The target is an anti-sigma factor antagonist from Spirochaetia, possibly a single domain of the full protein. The site is a largely helical surface with adjoining loops, and the binder is a 112-residue nanobody.

Target sequence: MQIEVRNLERASILNLKGRLDLEHVARLSESVMEALNRSQKYIVLNMIDVTDISSTGIGRILQLSRECESRGAALALSDPSAVVEYVLDLARLKDIFQIYASDQEALEKLQR

Starting nanobody: EVQLVESGGGLVQAGGSLRLSCVASGIIIEDSINAWYRQPPGNERDWVATIIEGLTDYADSVKGRFTVSRDNAKNTLYLQMNSLEPEDTATYYCWDIRRQIWGQGTLVTVSS

Backbone model:
């Protein structure tokens, strides 16, 4: 899994590419913690290029969302790929995350 | 070869308890997104519960009575069913959402 980071004034957008599963969740954690260490208030996980997502991938996003909240930050998902949409819908988990159609929408909603 | 095999079904009186098992082979249950479904006689399959890392969710009809869990060392998914009612009579299936693989089912009959 590769992560491309775009840092804005108060937000980081993490473009996730590839598989988000047991073997790759450490990269996600490192990138999110780096953004939090930069004192970012809003973290957006762009998922348009996520090719697979597993139980540990979903669980790690949930854990990181709670970590963001504990530090006064917020985390959202944007642009979910067809695979991510399918898995979250079938697992009935769409409602536990803040999910937006685009990075722009996510930033607008998180900054309110 | 990926297989899911349910067991633990049987005849039980209303108010009783059963624990169902789903043994997985060819996949790692810890990283799987697993669900329990049930098919009452002459009806469609209904969702019962979903488990991922760090989160479980239940159908309203079973909340508080059923508990889904897993044992990673045994590569096994469980469904603990308490306070059983005749309406819980069904064939119970485990399902790997990610791979879209069903087990063969185990019959639970709850008598009044």
């Amino acid at each position: 899994m590769q992560i491309e980071v775009r840092n804005l004034e108060r937000a980081s957008i993490l473009n996730l590419k590839g598989r988000l599963d047991l073997e790759h969740v450490a990269r996600l954690s490192e990138s999110v913690m780096e953004a939090l260490n930069r004192s970012q208030k809003y973290i957006v996980l762009n998922m348009i290029d996520v090719t697979d997502i597993s139980s540990t991938g979903i669980g790690r996003i949930l854990q990181l969302s709670r970590e963001c909240e504990s530090r006064g930050a917020a985390l959202a998902l944007s642009d979910p790929s067809a695979v991510v949409e399918y898995v979250l819908d079938l697992a009935r988990l769409k409602d536990i995350f803040q999910i937006y159609a685009s990075d722009q929408e996510a930033l607008e909603k998180l900054q309110r | 070869e990926v297989q899911l095999v349910e067991s633990g079904g049987g005849l039980v009186q209303a108010g009783g308890s059963l624990r169902l098992s789903c043994v997985a082979s060819g996949i790692i249950i810890e990283d799987s997104i697993n669900a329990w479904y049930r098919q009452p006689p002459g009806n469609e399959r209904d969702w019962v519960a979903t488990i991922i890392e760090g989160l479980t969710d239940y159908a309203d009809s079973v909340k508080g009575r059923f508990t889904v869990s897993r044992d990673n060392a045994k590569n096994t998914l469980y469904l603990q069913m308490n306070s059983l009612e005749p309406e819980d009579t069904a064939t119970y299936y485990c399902w790997d959402i990610r791979r879209q693989i069903w087990g063969q089912g185990t019959l639970v009959t709850v008598s009044s």

Numbering runs sequentially along each chain, not by an antibody scheme. The target site combines small polar residues (S54, S55, T56), hydrophobic ones (I58, L62, L90, A91, L93, I96) and charged ones (D52, R66, R92, D95). All structures and outcomes here come from computation, not experiment. Substitutions are always in the binder, and each mutant is built on and compared with the template, the best design so far.

## Mutant 1: D31V/T50K

In CDR1, D31 hydrogen-bonds to target S54, T56 and the backbone of L22; in CDR2, T50 rests against target A91. D31V/T50K is expected to weaken binding greatly, and the template stays. No reliable complex is predicted. Valine cannot make side-chain hydrogen bonds and lysine may be too long beside A91, but their effects cannot be separated.

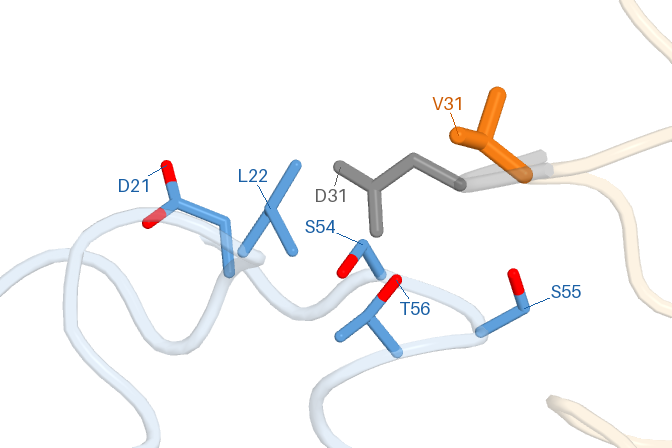
D31V near target L22, S54 and T56, with the old side chain gray, the new one orange and target residues blue. The close-ups each come from a single predicted structure, whose polar contacts are dashed; only those that persist from model to model count as bonds in the text.

## Mutant 2: I52V/G54E

In CDR2, I52 contacts target S55, I58 and L93, while G54 only grazes target L62. This mutant is predicted to bind more strongly and becomes the template. The smaller V52 keeps the same partners, and E54 forms a salt bridge with target R66. Reaching that charged residue, which glycine cannot do, plausibly helps, though valine may also contribute.

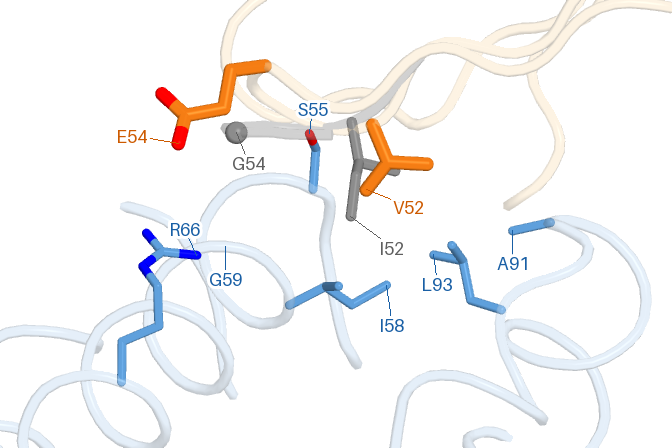
I52V/G54E with target S55, I58, R66 and L93.

## Mutant 3: L55F/R98K

L55 in CDR2 touches target L62. R98 in CDR3 pairs with target D52, hydrogen-bonds to the backbone of target I53 and lies against target S54. L55F/R98K is classed by the prediction as affinity-lowering and is dropped. F55 touches target L62, L93 and I96. K98 keeps the salt bridge and meets target V87, but loses I53 and S54. Losing arginine's broad hydrogen-bonding group may outweigh anything the ring adds here.

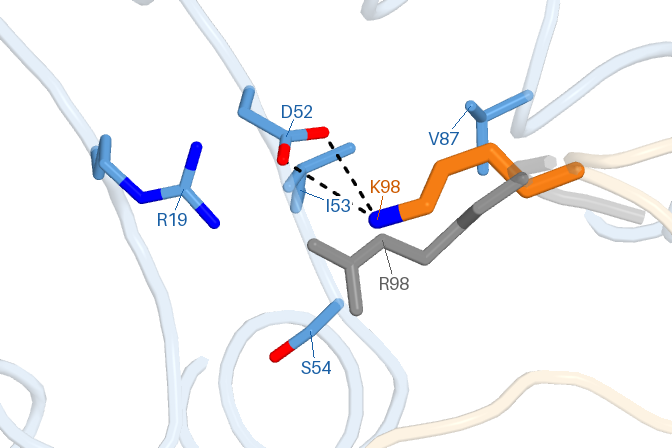
R98K with target D52, I53, S54 and V87.

## Mutant 4: D31Y/S32A

D31 hydrogen-bonds around target S54 and T56, and its neighbor S32 has a backbone hydrogen bond to target S55. In D31Y/S32A, predicted recognition of the target is far poorer, so the template stands. The binder cannot be placed with confidence. Alanine could in principle keep a backbone bond, so crowding by tyrosine or a change in loop shape may be responsible.

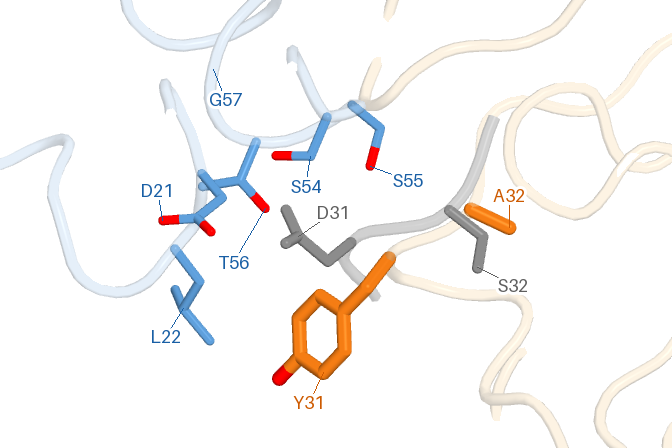
D31Y/S32A with target L22, S54, S55 and T56.

## Mutant 5: D31N/I33E

This pair changes the hydrogen-bonding D31 together with I33, which lies against target S54 and S55. Against the template, D31N/I33E is computed to bind far more weakly and is discarded. There is no dependable structure to inspect. Asparagine is close to aspartate in shape, so the likelier cost is a charge replacing the nonpolar I33.

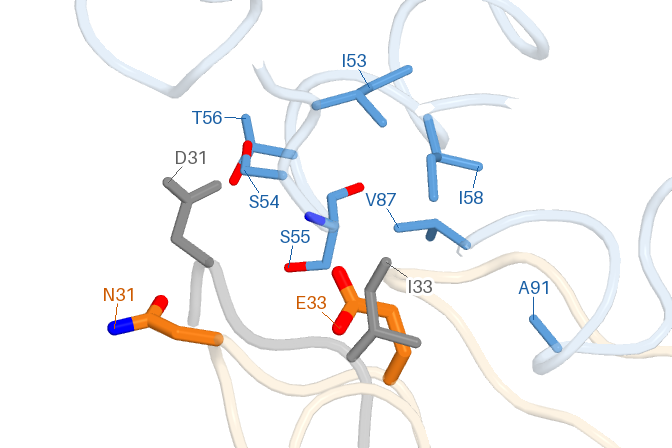
D31N/I33E with target S54, S55, T56 and I58.

## Mutant 6: D31R/I33T

The same CDR1 residues, both in contact with target S54 and S55, become arginine and threonine. D31R/I33T is expected to weaken binding sharply and is not kept. No trustworthy arrangement emerges. Arginine removes a like-charge pairing with target D21, but its bulk or the smaller, more polar T33 may cost more.

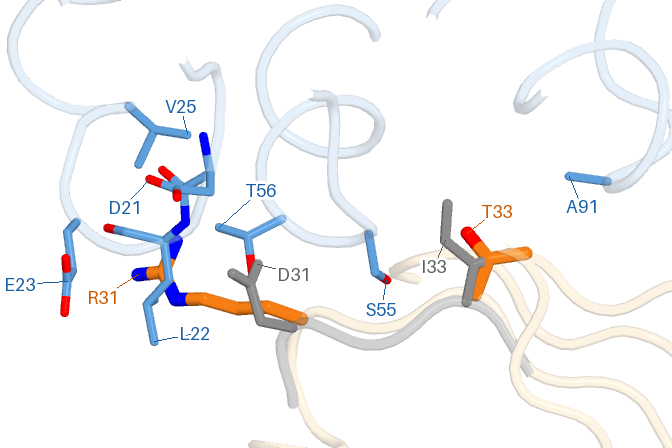
D31R/I33T laid onto the earlier design's pose, near target D21, L22, S55 and T56.

## Mutant 7: D31E/L55R

D31 bonds to target L22, S54 and T56 while sitting near the acidic target D21; L55 touches target L62. This mutant is predicted to bind about as strongly as the template, which stays. E31 preserves most of the hydrogen bonds without the close approach to D21. R55 trades L62 for target I96, and binder E54 loses its salt bridge. Gains and losses may cancel.

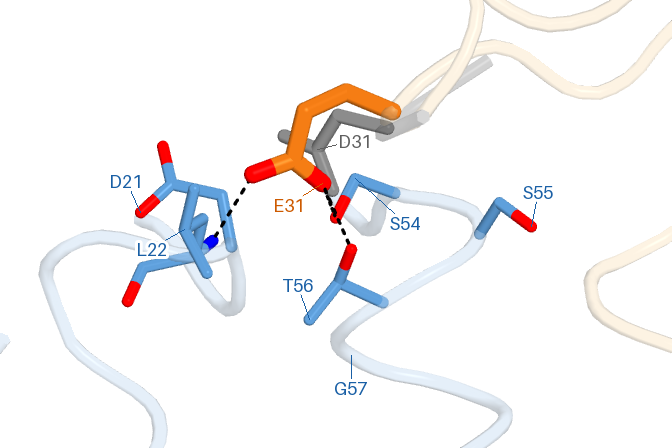
D31E with target D21, L22, S54 and T56.

## Mutant 8: E30Y/L55G

E30 in CDR1 only brushes target S55 and T56, while L55 leans on target L62. The prediction marks E30Y/L55G as strongly affinity-lowering, and it is set aside. The complex is too uncertain to read. Glycine removes a hydrophobic side chain and may loosen CDR2, although the large tyrosine could also interfere.

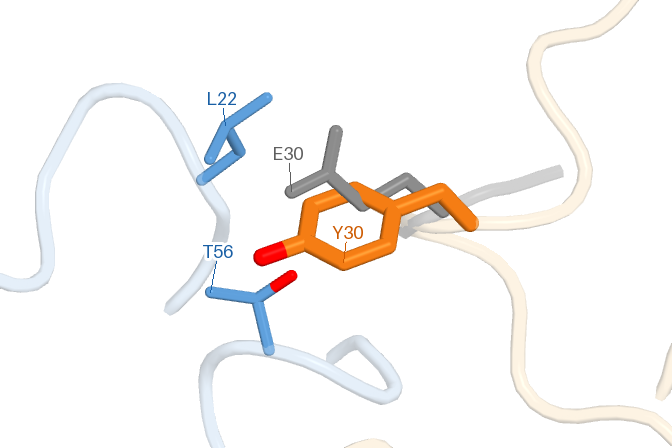
E30Y with target L22 and T56.

## Mutant 9: S32K/I33D

S32 makes a backbone hydrogen bond to target S55, and I33 sits against target S54 and S55. In S32K/I33D, modelled recognition is much poorer, leaving the template unchanged. No convincing binding mode is found. Both new side chains are charged, and shedding their water against this uncharged patch is probably costly.

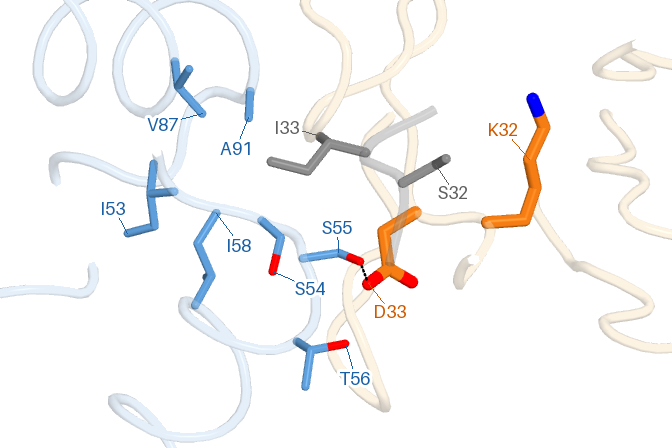
S32K/I33D with target S54, S55, I58 and V87.

## Mutant 10: S32G/R98E

S32 bonds through its backbone to target S55, and R98 forms the salt bridge with target D52. Compared with the template, S32G/R98E is predicted to bind far more weakly and is dropped. Its contacts cannot be assigned reliably. Glutamate would be expected to repel D52, and glycine may make CDR1 too flexible.

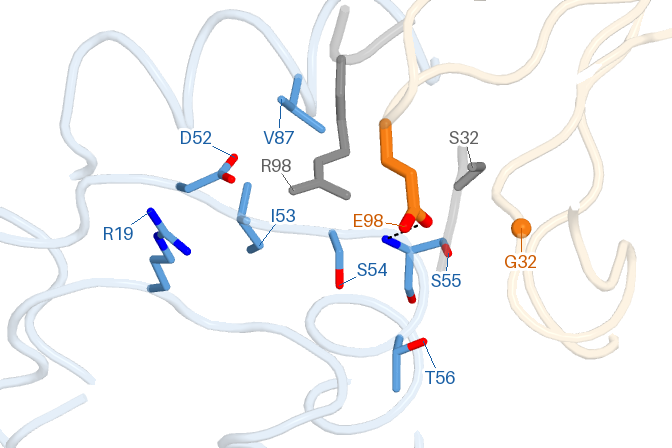
S32G/R98E with target R19, D52, S54 and S55.

## Mutant 11: E53Q/D57N

In CDR2, E53 hydrogen-bonds to target S55 and T56 and touches target G59; D57 has no lasting contact. E53Q/D57N is expected to improve binding and becomes the template. Q53 concentrates its hydrogen bonds on S55, and N57 gains one to the backbone of target R92, although binder E54 loses its salt bridge. Amides can donate hydrogen bonds as well as accept them, which may suit these partners better than carboxylates do.

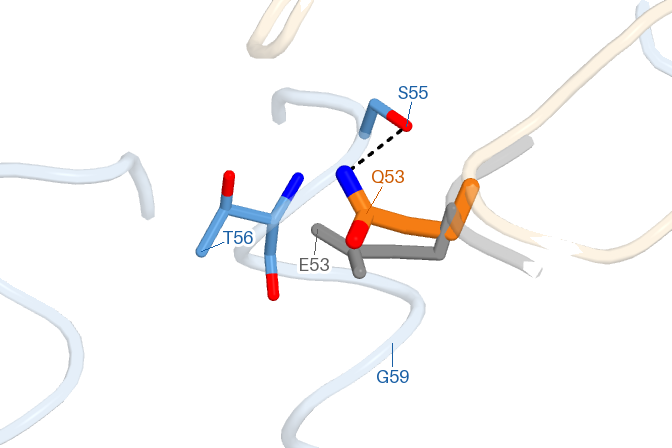
E53Q with target S55, T56 and G59.

## Mutant 12: D31L/I97L

D31 still hydrogen-bonds to target L22, S54, S55 and T56, and I97 in CDR3 contacts target L90 and A91. In D31L/I97L, predicted recognition is better, and both substitutions carry forward. L31 retains only a backbone hydrogen bond to S55, while L97 keeps isoleucine's partners. Elsewhere, binder T50 gains a hydrogen bond to the backbone of A91, and binder L55 reaches target L93. The aspartate's network is thus dispensable in this setting. A small shift that seats CDR2 better may explain the gain, which the contacts at the substituted positions do not.

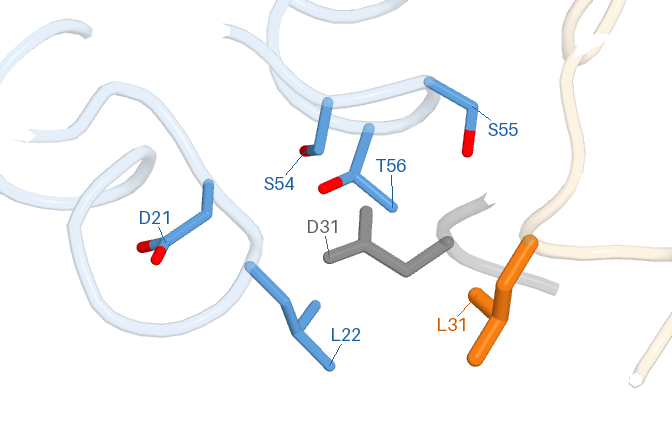
D31L with target D21, L22, S55 and T56.

## Mutant 13: L55F

In the current template, L55 contacts target L62, L93, I96 and F97. Against that template, L55F is computed to bind far more tightly, and it is adopted. The ring lies along target G59, L62, Q63 and R66, and binder E54 gains a hydrogen bond to Q63. This gain belongs to a single substitution, probably because G59 leaves room for a flat ring against the helix. The earlier L55F/R98K result may therefore reflect the lysine or the different template.

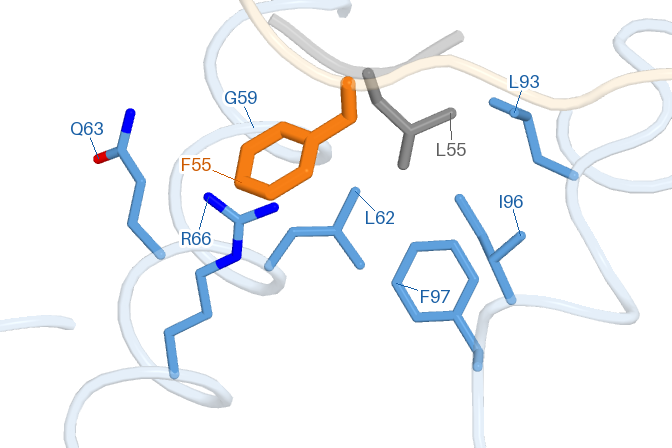
L55F with target G59, L62, Q63, R66 and L93.

## Mutant 14: I33R/E54P

I33 touches target S55, and E54 hydrogen-bonds to target Q63. I33R/E54P is predicted to be severely affinity-lowering and is not kept. No reliable pose is obtained. Arginine may be too large and charged for position 33, while proline gives up the bond to Q63 and could distort CDR2.

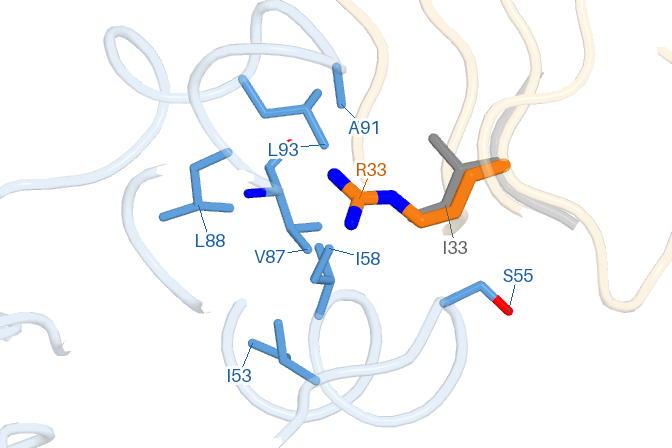
I33R laid onto the earlier design's pose, near target S55, I58, V87 and A91.

## Mutant 15: N57Q/Q100M

N57 hydrogen-bonds to target D95 and the backbone of R92, and touches target I96. Q100 in CDR3 hydrogen-bonds to target Y86. Relative to the template, N57Q/Q100M is modelled as a far weaker binder and is discarded. Q57 keeps only the I96 contact, and M100 leaves Y86 for target L90. The lost hydrogen bonds are the likely cause: glutamine may overshoot, and methionine has no amide.

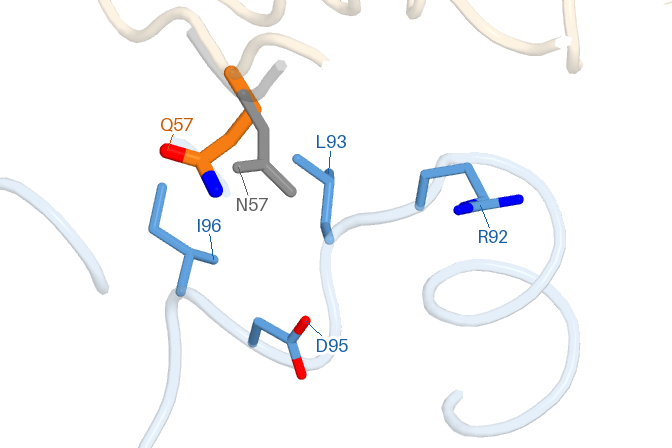
N57Q with target R92, D95 and I96.

## Mutant 16: T50L/W95I

T50 hydrogen-bonds to the backbone of target A91 and touches target L93; W95 in CDR3 rests on target L90. T50L/W95I is expected to weaken binding greatly, so the template stays. L50 contacts the same residues without the hydrogen bond, and I95 makes no consistent contact. Binder F55 also slips away from target G59. Losing threonine's hydroxyl, tryptophan's reach or both probably unsettles the interface.

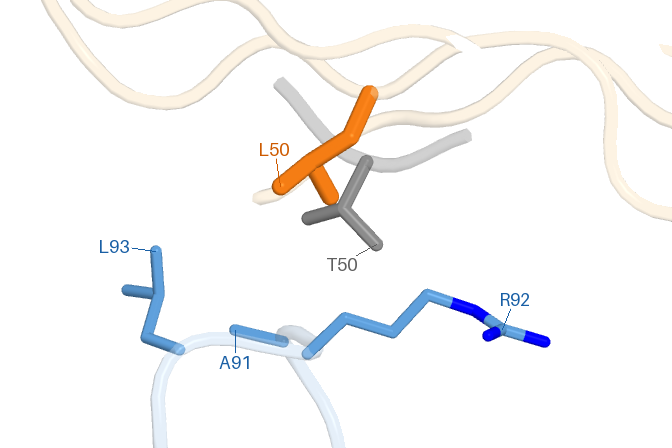
T50L with target A91, R92 and L93.

## The best design and what the target favors

The best design is mutant 13, which carries D31L/I52V/E53Q/G54E/L55F/D57N/I97L. It is predicted to bind far better than the starting nanobody, with a confidently modelled interface.

Final sequence: EVQLVESGGGLVQAGGSLRLSCVASGIIIELSINAWYRQPPGNERDWVATIVQEFTNYADSVKGRFTVSRDNAKNTLYLQMNSLEPEDTATYYCWDLRRQIWGQGTLVTVSS

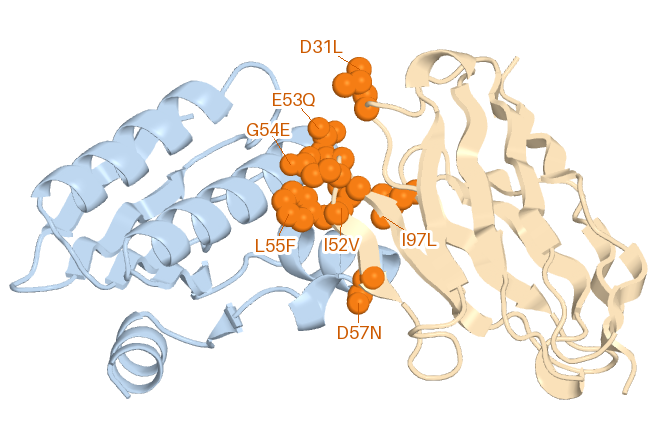
The final complex, with the target pale blue, the binder pale orange and side chains that differ from the start as orange spheres.

The predictions favor an interface carried by CDR2. The clearest preference is phenylalanine at binder position 55, against the target helix from G59 to R66; the rest is inferred from paired substitutions. The favored loop has a compact hydrophobic V52 on target I58 and L93, surrounded by hydrogen-bonding side chains: T50 to target A91, Q53 to target S55, E54 to target Q63, and N57 to target R92 and D95.

In CDR3, the predictions favor hydrophobic W95 and L97 over target L90, an amide at 100 for target Y86, and keeping arginine at 98. In CDR1, position 31 can take an acid or leucine, while I33 is best retained: every mutant with a polar or charged residue there fares far worse, as does every mutant replacing S32. The predictions also argue against combinations that put proline at 54 or glycine at 55, reverse the charge at 98, shrink W95, or remove the hydrogen bonds at 50, 57 and 100.